# Reading the interface between a minibinder and CutA

The target was the bacterial divalent-cation tolerance protein CutA.

Target sequence: MRVPEEFTFVLVTAPDMALARRLAKTALEGKLAACANIIPAVESHYWWEGKLESSSEVLLIFKTRQELLPKLERTVRGVHPYDTPEFVGIPLTAGSRKYLTWLAESTAID

Starting binder sequence: GVRARSVEDAVRRVRELLARGQPEEAQELLEEYDRQFPDEDEEETLLLSLAAAEIWKALNPGFRR

Backbone model:
């Protein structure tokens, strides 16, 4: 039986749609995620070197198993142009049985 | 048009253009390669993703985040 806590969303920001699509393709082809949602426009506001800055970015939401997070993170960091890209996990607390089964079957560990 | 015929050739040409300080031309080459050869395997996807990241860094040299 699959439990929701085996699964997580992972939030990653990218500088533009072209890089977001490449990150998604790389992760999905490696079966490191079952799904990647791409939100094409977010406005990021953040403190940098003592100043409040902003930029236009793209948000990716990966859906995957917790055990794949180390591999997914290495893959994202390996091809991401930022020095320290955002990579944040949000564990699932609930999900339908059918959806969680599909998620498990669509990710690596064969 | 685009003269690259393989992922290895495309990546090599991208890196040559970046070494000459021509990141806009490297971006054009990679975009044209993607239009001509949209189906690639997992290893080729990784190589092209690394090349795209290198181009982006060259186009945004003041970016430090």
């Amino acid at each position: 039986m699959r439990v929701p806590e085996e699964f997580t969303f992972v939030l990653v920001t990218a500088p533009d749609m072209a890089l977001a699509r490449r990150l998604a393709k790389t992760a999905l082809e490696g079966k490191l995620a079952a799904c990647a949602n791409i939100i094409p426009a977010v406005e990021s506001h953040y403190w940098w070197e003592g100043k409040l800055e902003s930029s236009s970015e793209v948000l990716l939401i990966f859906k995957t198993r917790q055990e794949l997070l180390p591999k997914l993170e290495r893959t994202v960091r390996g091809v991401h142009p930022y020095d320290t890209p955002e990579f944040v996990g949000i564990p699932l607390t609930a999900g339908s049985r059918k959806y969680l089964t599909w998620l498990a079957e669509s990710t690596a560990i064969d | 048009g685009v003269r690259a015929r393989s992922v290895e050739d495309a990546v090599r040409r991208v890196r040559e253009l970046l070494a000459r300080g021509q990141p806009e031309e490297a971006q054009e080459l990679l975009e044209e390669y993607d239009r001509q050869f949209p189906d690639e395997d997992e290893e080729e996807t990784l190589l092209l993703s690394l090349a795209a990241a290198e181009i982006w860094k060259a186009l945004n040299p003041g970016f430090r985040r």

All structures and binding outcomes here were computed, and none was checked by experiment.

## The ends of helix 3 and the binder's tail

The first candidate, D41R+W56V, came out behind the starting design in the prediction. Binder D41, in the loop before helix 3, had only grazed target E29, whereas W56, near the helix's far end, had lain against target P15, L19, P81 and Y82. The candidate could not be placed reliably on CutA. Valine was probably too small to cover that largely nonpolar patch, although the reversed charge at 41 may also have mattered.

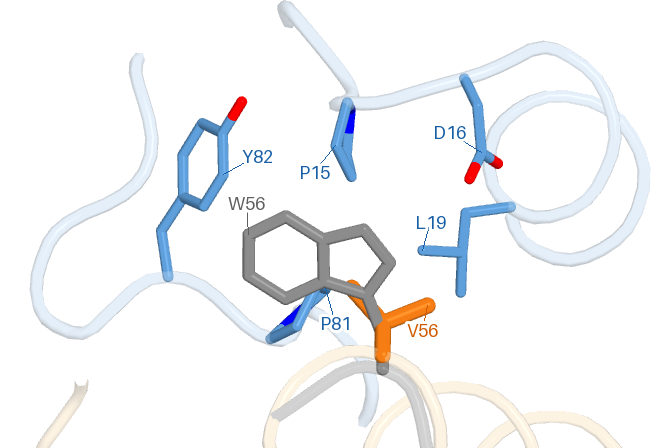
W56V is overlaid on the earlier design's pose, with the old side chain gray, the new one orange, and target P15, L19, P81 and Y82 blue. The close-ups each come from a single predicted structure, whose polar contacts are dashed; the text goes by what most predictions agree on, which may be fewer bonds.

E40N+S49T+R65I also finished behind in the prediction, leaving the starting design as the incumbent. Binder E40 had formed a salt bridge with target K25, and S49 a hydrogen bond with target T26. The binder's terminal R65 had rested on target Y46, W48 and Y82 and paired with target E57. Neutral side chains at 40 and 65 could not preserve those salt bridges, but no dependable model emerged to show which change counted.

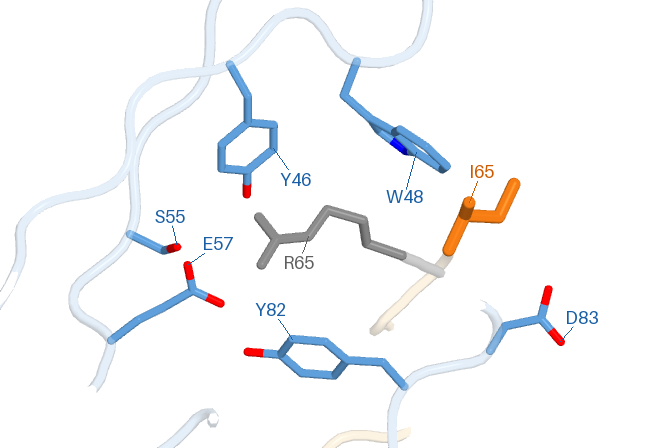
R65I is superimposed on the earlier pose beside target Y46, W48, E57 and Y82.

## Helix 3 and its neighbours against the target's helices

E40A+L46Y came out far ahead in the prediction and became the incumbent. In the binder's loop, A40 gave up the salt bridge to target K25 and merely brushed target E29. On helix 3, L46 had scarcely reached target T26 and V79, while the larger tyrosine settled against V79. Better nonpolar packing was a plausible explanation, though neither substitution was tested alone. The salt bridge was evidently dispensable in this combination.

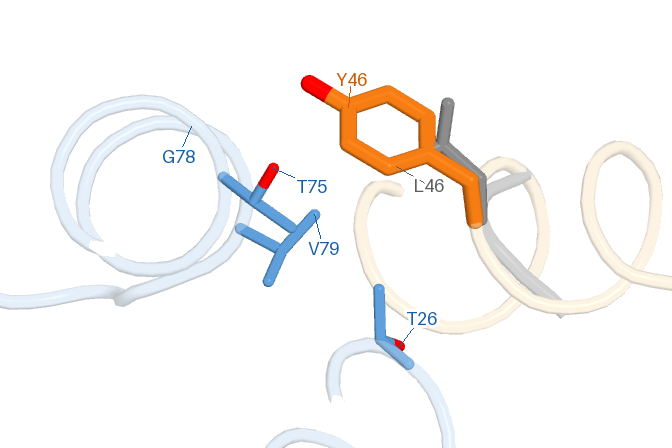
L46Y is shown with target T26, T75, G78 and V79.

With D34Y+L48E, the prediction put the candidate far behind the incumbent. Binder D34, on helix 2, had made a salt bridge with target R22, which L48 on helix 3 touched only lightly. Tyrosine removed the charge needed for that pairing, and a glutamate at 48 apparently could not compensate. This remained an inference, because the new complex was too uncertain to interpret.

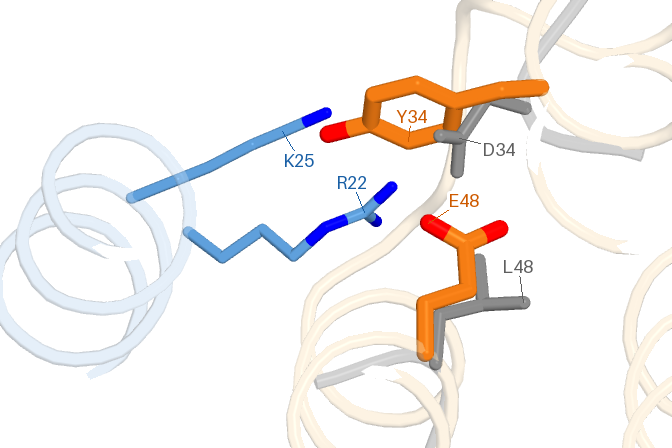
D34Y+L48E is shown near target R22 and K25.

E42F+Y46F+L50Q moved far ahead in the prediction and took over as the incumbent, carrying A40 forward. At the start of helix 3, binder E42 had lain against target E29 and G30. F42 kept those contacts and added target T26 and T75, while removing a negative charge beside the acidic E29. Binder F46, lacking tyrosine's hydroxyl, extended its packing from target V79 to T26, T75 and G78 as well.

Further along, binder L50 had only skimmed target G78 and V79, whereas Q50 hydrogen-bonded to the G78 backbone and leaned on V79. Binder T45 lost its hydrogen bond to target E29. Glycines, threonines and a valine can offer a low, partly nonpolar surface with accessible backbone, which probably suited the rings and the amide. Credit belonged to the three substitutions as a set.

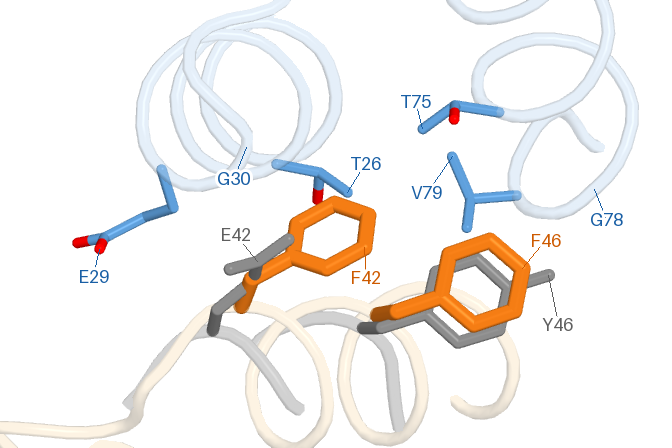
E42F+Y46F is shown against target T26, E29, G30, T75, G78 and V79.

## The tail and the contacts around target R22

A52M+W56M+R65I fell far behind in the prediction. In the incumbent, binder A52 sat against target R22, W56 covered the patch around target L19 and P81, and R65 retained only its packing on target W48. The candidate had no trustworthy placement. Methionine may have been too bulky at 52 and too narrow and flexible at 56, but neither effect could be separated from the tail substitution.

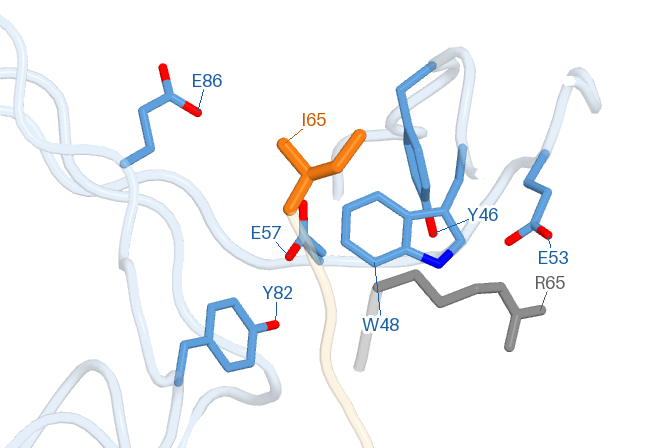
R65I is laid onto the earlier pose near target Y46, W48, E53 and Y82.

The prediction also left L30E+P38Q+R65F far behind. On binder helix 2, E30 exchanged leucine's packing on target R22 for a salt bridge, while loop residue Q38, like the proline, hardly met target K25. Binder F65 kept target W48, added Y46 and Y82, and made a backbone hydrogen bond with target D83. Binder K57 and R64 gained salt bridges to target D83 and E53, respectively. These apparent gains did not explain the outcome.

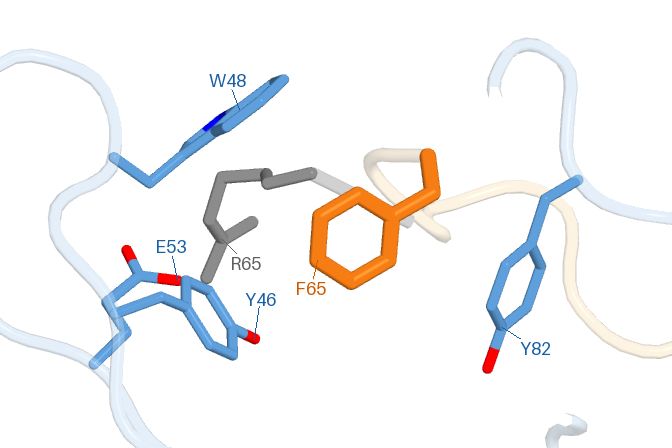
R65F is shown among target Y46, W48, E53 and Y82.

## The surface around target T26 and T75

F42S+F46S+R64V ended far behind the incumbent in the prediction. Of the broad surface under the two binder rings, S42 held only target E29 and S46 just grazed target V79. Binder Q50 also lost its hydrogen bond to target G78. Binder V64 gained packing and a backbone hydrogen bond with target W48, and T45 regained its bond to target E29, but these seemed poor compensation for the missing rings.

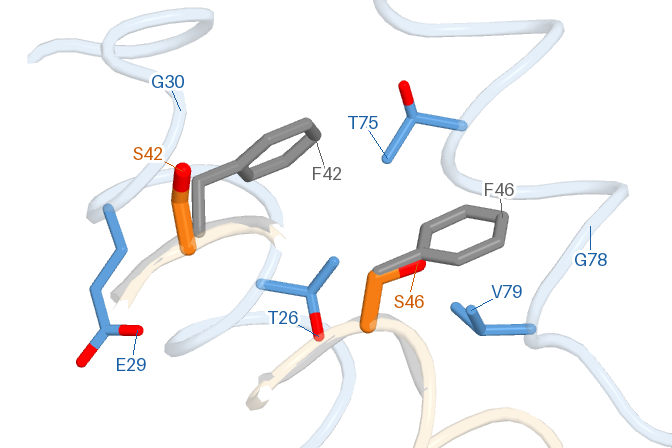
F42S+F46S is shown with target T26, E29, G30, T75, G78 and V79.

A40N+F42S likewise came out far behind in the prediction. Binder residue 40 remained marginal, with asparagine brushing target K25 and E29. S42 again lost target T26, G30 and T75, and the hydrogen bond from binder T45 to target E29 returned. Because F46 was retained this time, the result pointed more directly to the ring at 42, although a cost from N40 could not be excluded.

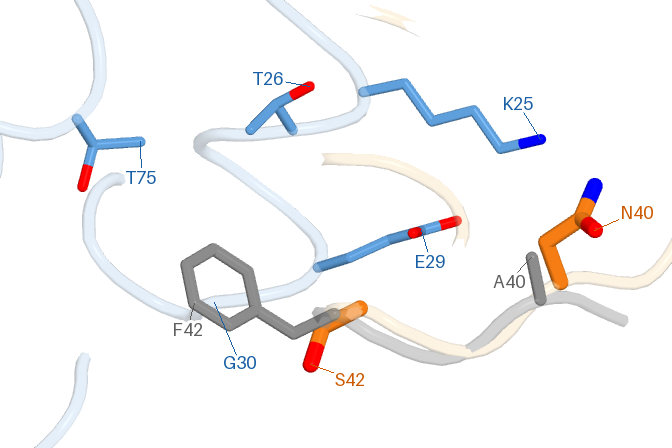
A40N+F42S is shown beside target K25, T26, E29, G30 and T75.

## Along helix 3 to the tail

A53L+R64E+R65M landed far behind in the prediction. Binder A53 had fitted against target P81 and R65 against target W48, while R64 had no consistent partner. No reliable arrangement was found for the candidate. Leucine may have crowded the close approach to the proline, and replacing both arginines made the tail more negative near an acidic part of CutA.

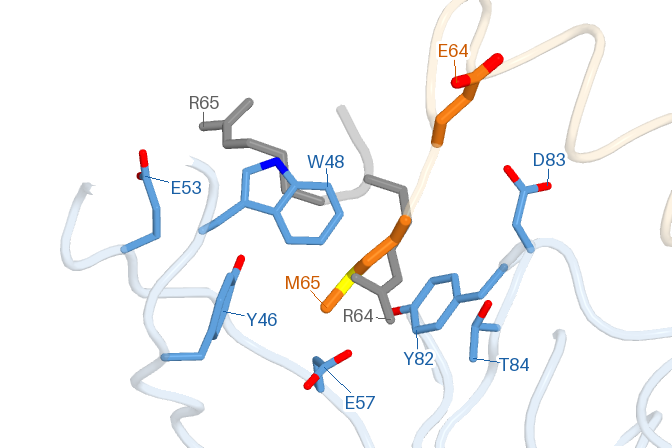
R64E+R65M is shown near target W48, E53, E57, Y82 and D83.

For Q50I+A53Y, the predicted standing was again far behind the incumbent. Isoleucine had no side-chain donor to reproduce the hydrogen bond from binder Q50 to target G78, and tyrosine put a large ring where A53 had met target P81. The binding geometry was unresolved. Both enlargements at 53 were consistent with limited room there, though each came with other changes.

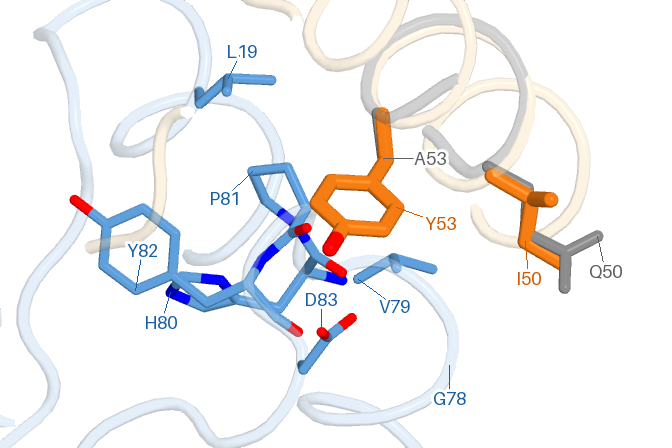
Q50I+A53Y is overlaid on the earlier pose with target G78, V79, H80 and P81.

L48Q+S49F trailed far behind in the prediction. Binder L48 had been peripheral to target R22, but S49 had hydrogen-bonded to target T26 while nestling against V79. Phenylalanine removed the hydroxyl and added considerable bulk, which could have pushed the helices apart. With no credible model of the complex, that explanation stayed tentative.

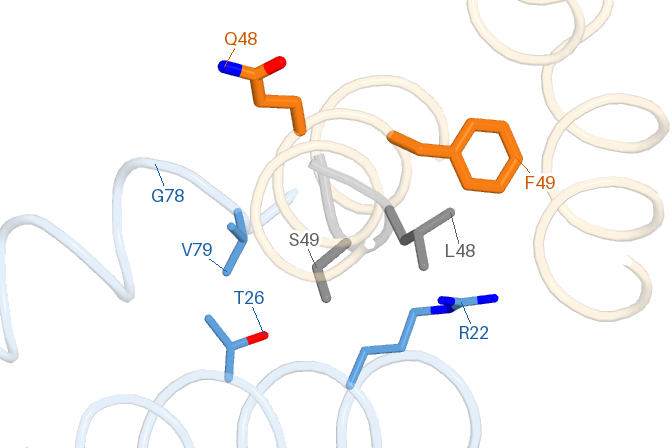
L48Q+S49F is placed on the earlier pose beside target R22, T26, G78 and V79.

The prediction placed F46H+A52D+R65W far behind as well. Binder F46 had covered the surface around target V79, A52 had adjoined target R22, and R65 had leaned on target W48. Their replacements could not be located with confidence. Histidine was perhaps too polar at 46, and aspartate, despite its possible attraction to R22, generally supports a helix less well than alanine.

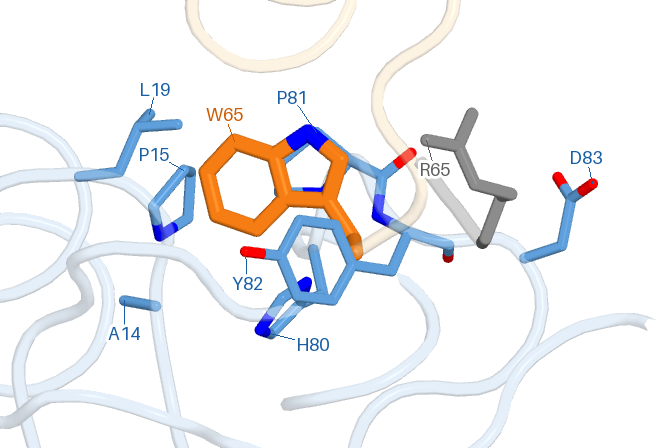
R65W is superimposed on the earlier pose, with target P15, L19, P81, Y82 and D83 drawn.

A40H+F46S+S49I came out behind by a large margin in the prediction. Binder A40 had little contact to lose, but serine removed the ring lying on target T26, T75, G78 and V79, and isoleucine removed the hydroxyl that bonded to target T26. Either loss might have unsettled helix 3, although the modelled complex was too doubtful to tell.

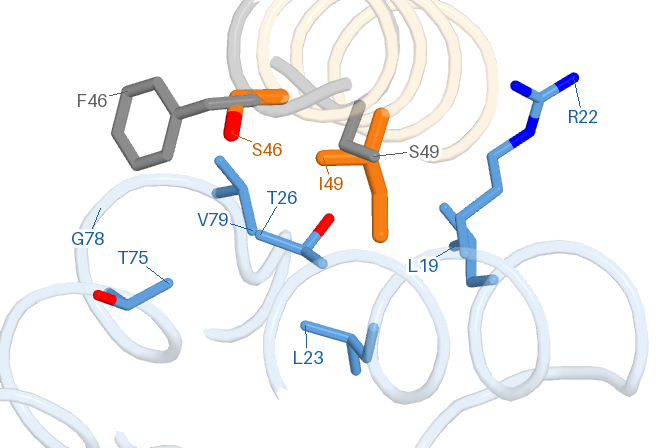
F46S+S49I is shown with target R22, T26, T75, G78 and V79.

L48M+R65K dropped far behind in the prediction. Binder L48 had made only glancing contact with target R22, and R65 had rested on target W48. Methionine preserved nonpolar character and lysine preserved positive charge, yet the candidate found no convincing position on CutA. The old contacts did not account for so large an effect.

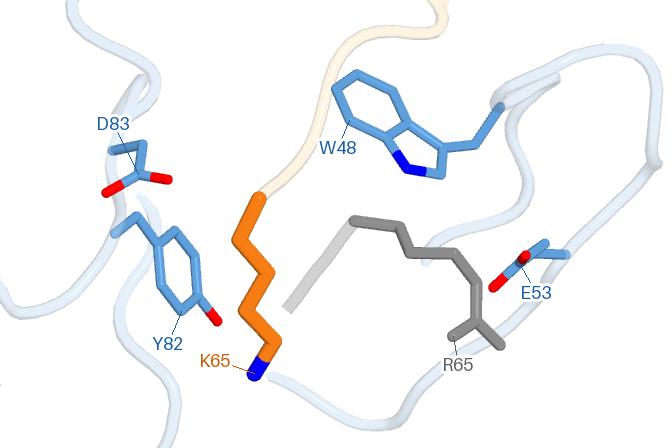
R65K is shown near target W48, E53, Y82 and D83.

F46W+R64E came out behind the incumbent in the prediction. Binder W46 kept target T26, G78 and V79 but lost T75. Binder E64, replacing an arginine with no steady partner, packed against and hydrogen-bonded to target W48, but also approached the like-charged target E49. The bond from binder T45 to target E29 reappeared. A poorer fit of the larger ring, charge repulsion, or both could have explained the result.

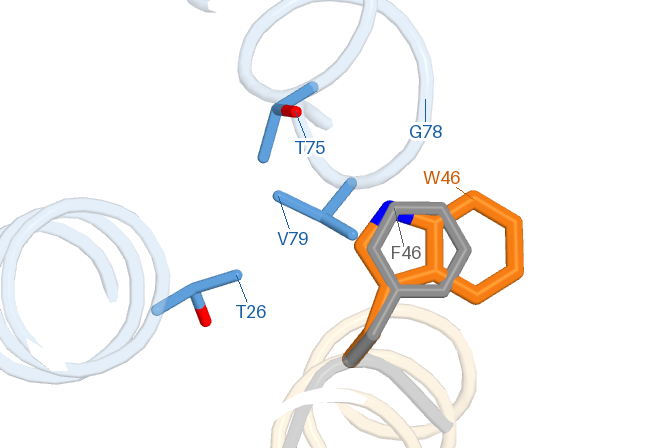
F46W is shown against target T26, T75, G78 and V79.

## The interface as a whole

The best design overall was the incumbent established by E42F+Y46F+L50Q. It differed from the start by E40A+E42F+L46F+L50Q, came out far ahead of it in the prediction, and had a confidently modelled interface.

Final binder sequence: GVRARSVEDAVRRVRELLARGQPEEAQELLEEYDRQFPDADFEETFLLSQAAAEIWKALNPGFRR

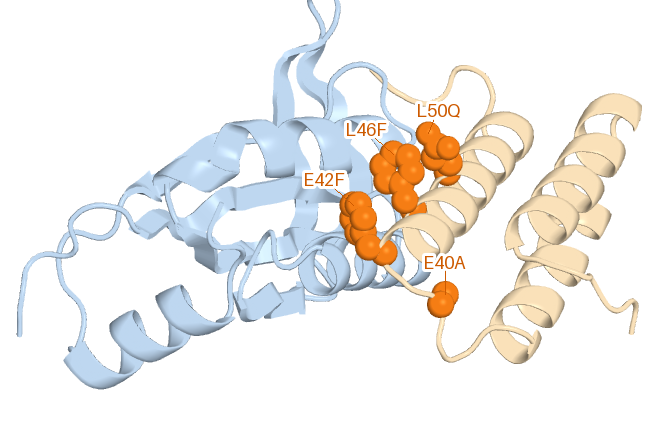
The whole final complex is shown with the target pale blue, the binder pale orange, and the side chains that differ from the start as orange spheres.

Against CutA, the predictions favored an interface carried mainly by binder helix 3. Phenylalanines at 42 and 46 covered the surface around target T26, T75 and V79, glutamine at 50 reached the backbone of target G78, and tryptophan at 56 spanned target P15, L19, P81 and Y82. Among these larger side chains, the favored design kept small ones: serine at 49 to bond with target T26, and alanines at 52 and 53 against target R22 and P81. From helix 2, binder L30 and D34 supplied packing and a complementary charge for target R22.

The predictions disfavored candidates that replaced the rings with small or polar residues, enlarged binder positions 49, 52 or 53, or removed the acid at 34. Every candidate replacing binder R65 also fell behind, for reasons the contacts left unclear. By contrast, the salt bridge to target K25 and the hydrogen bond to target E29 could be given up. Since substitutions always came in groups, these preferences were inferences, but together they favored well-fitted aromatic rings with small residues wherever helix 3 ran close to the target.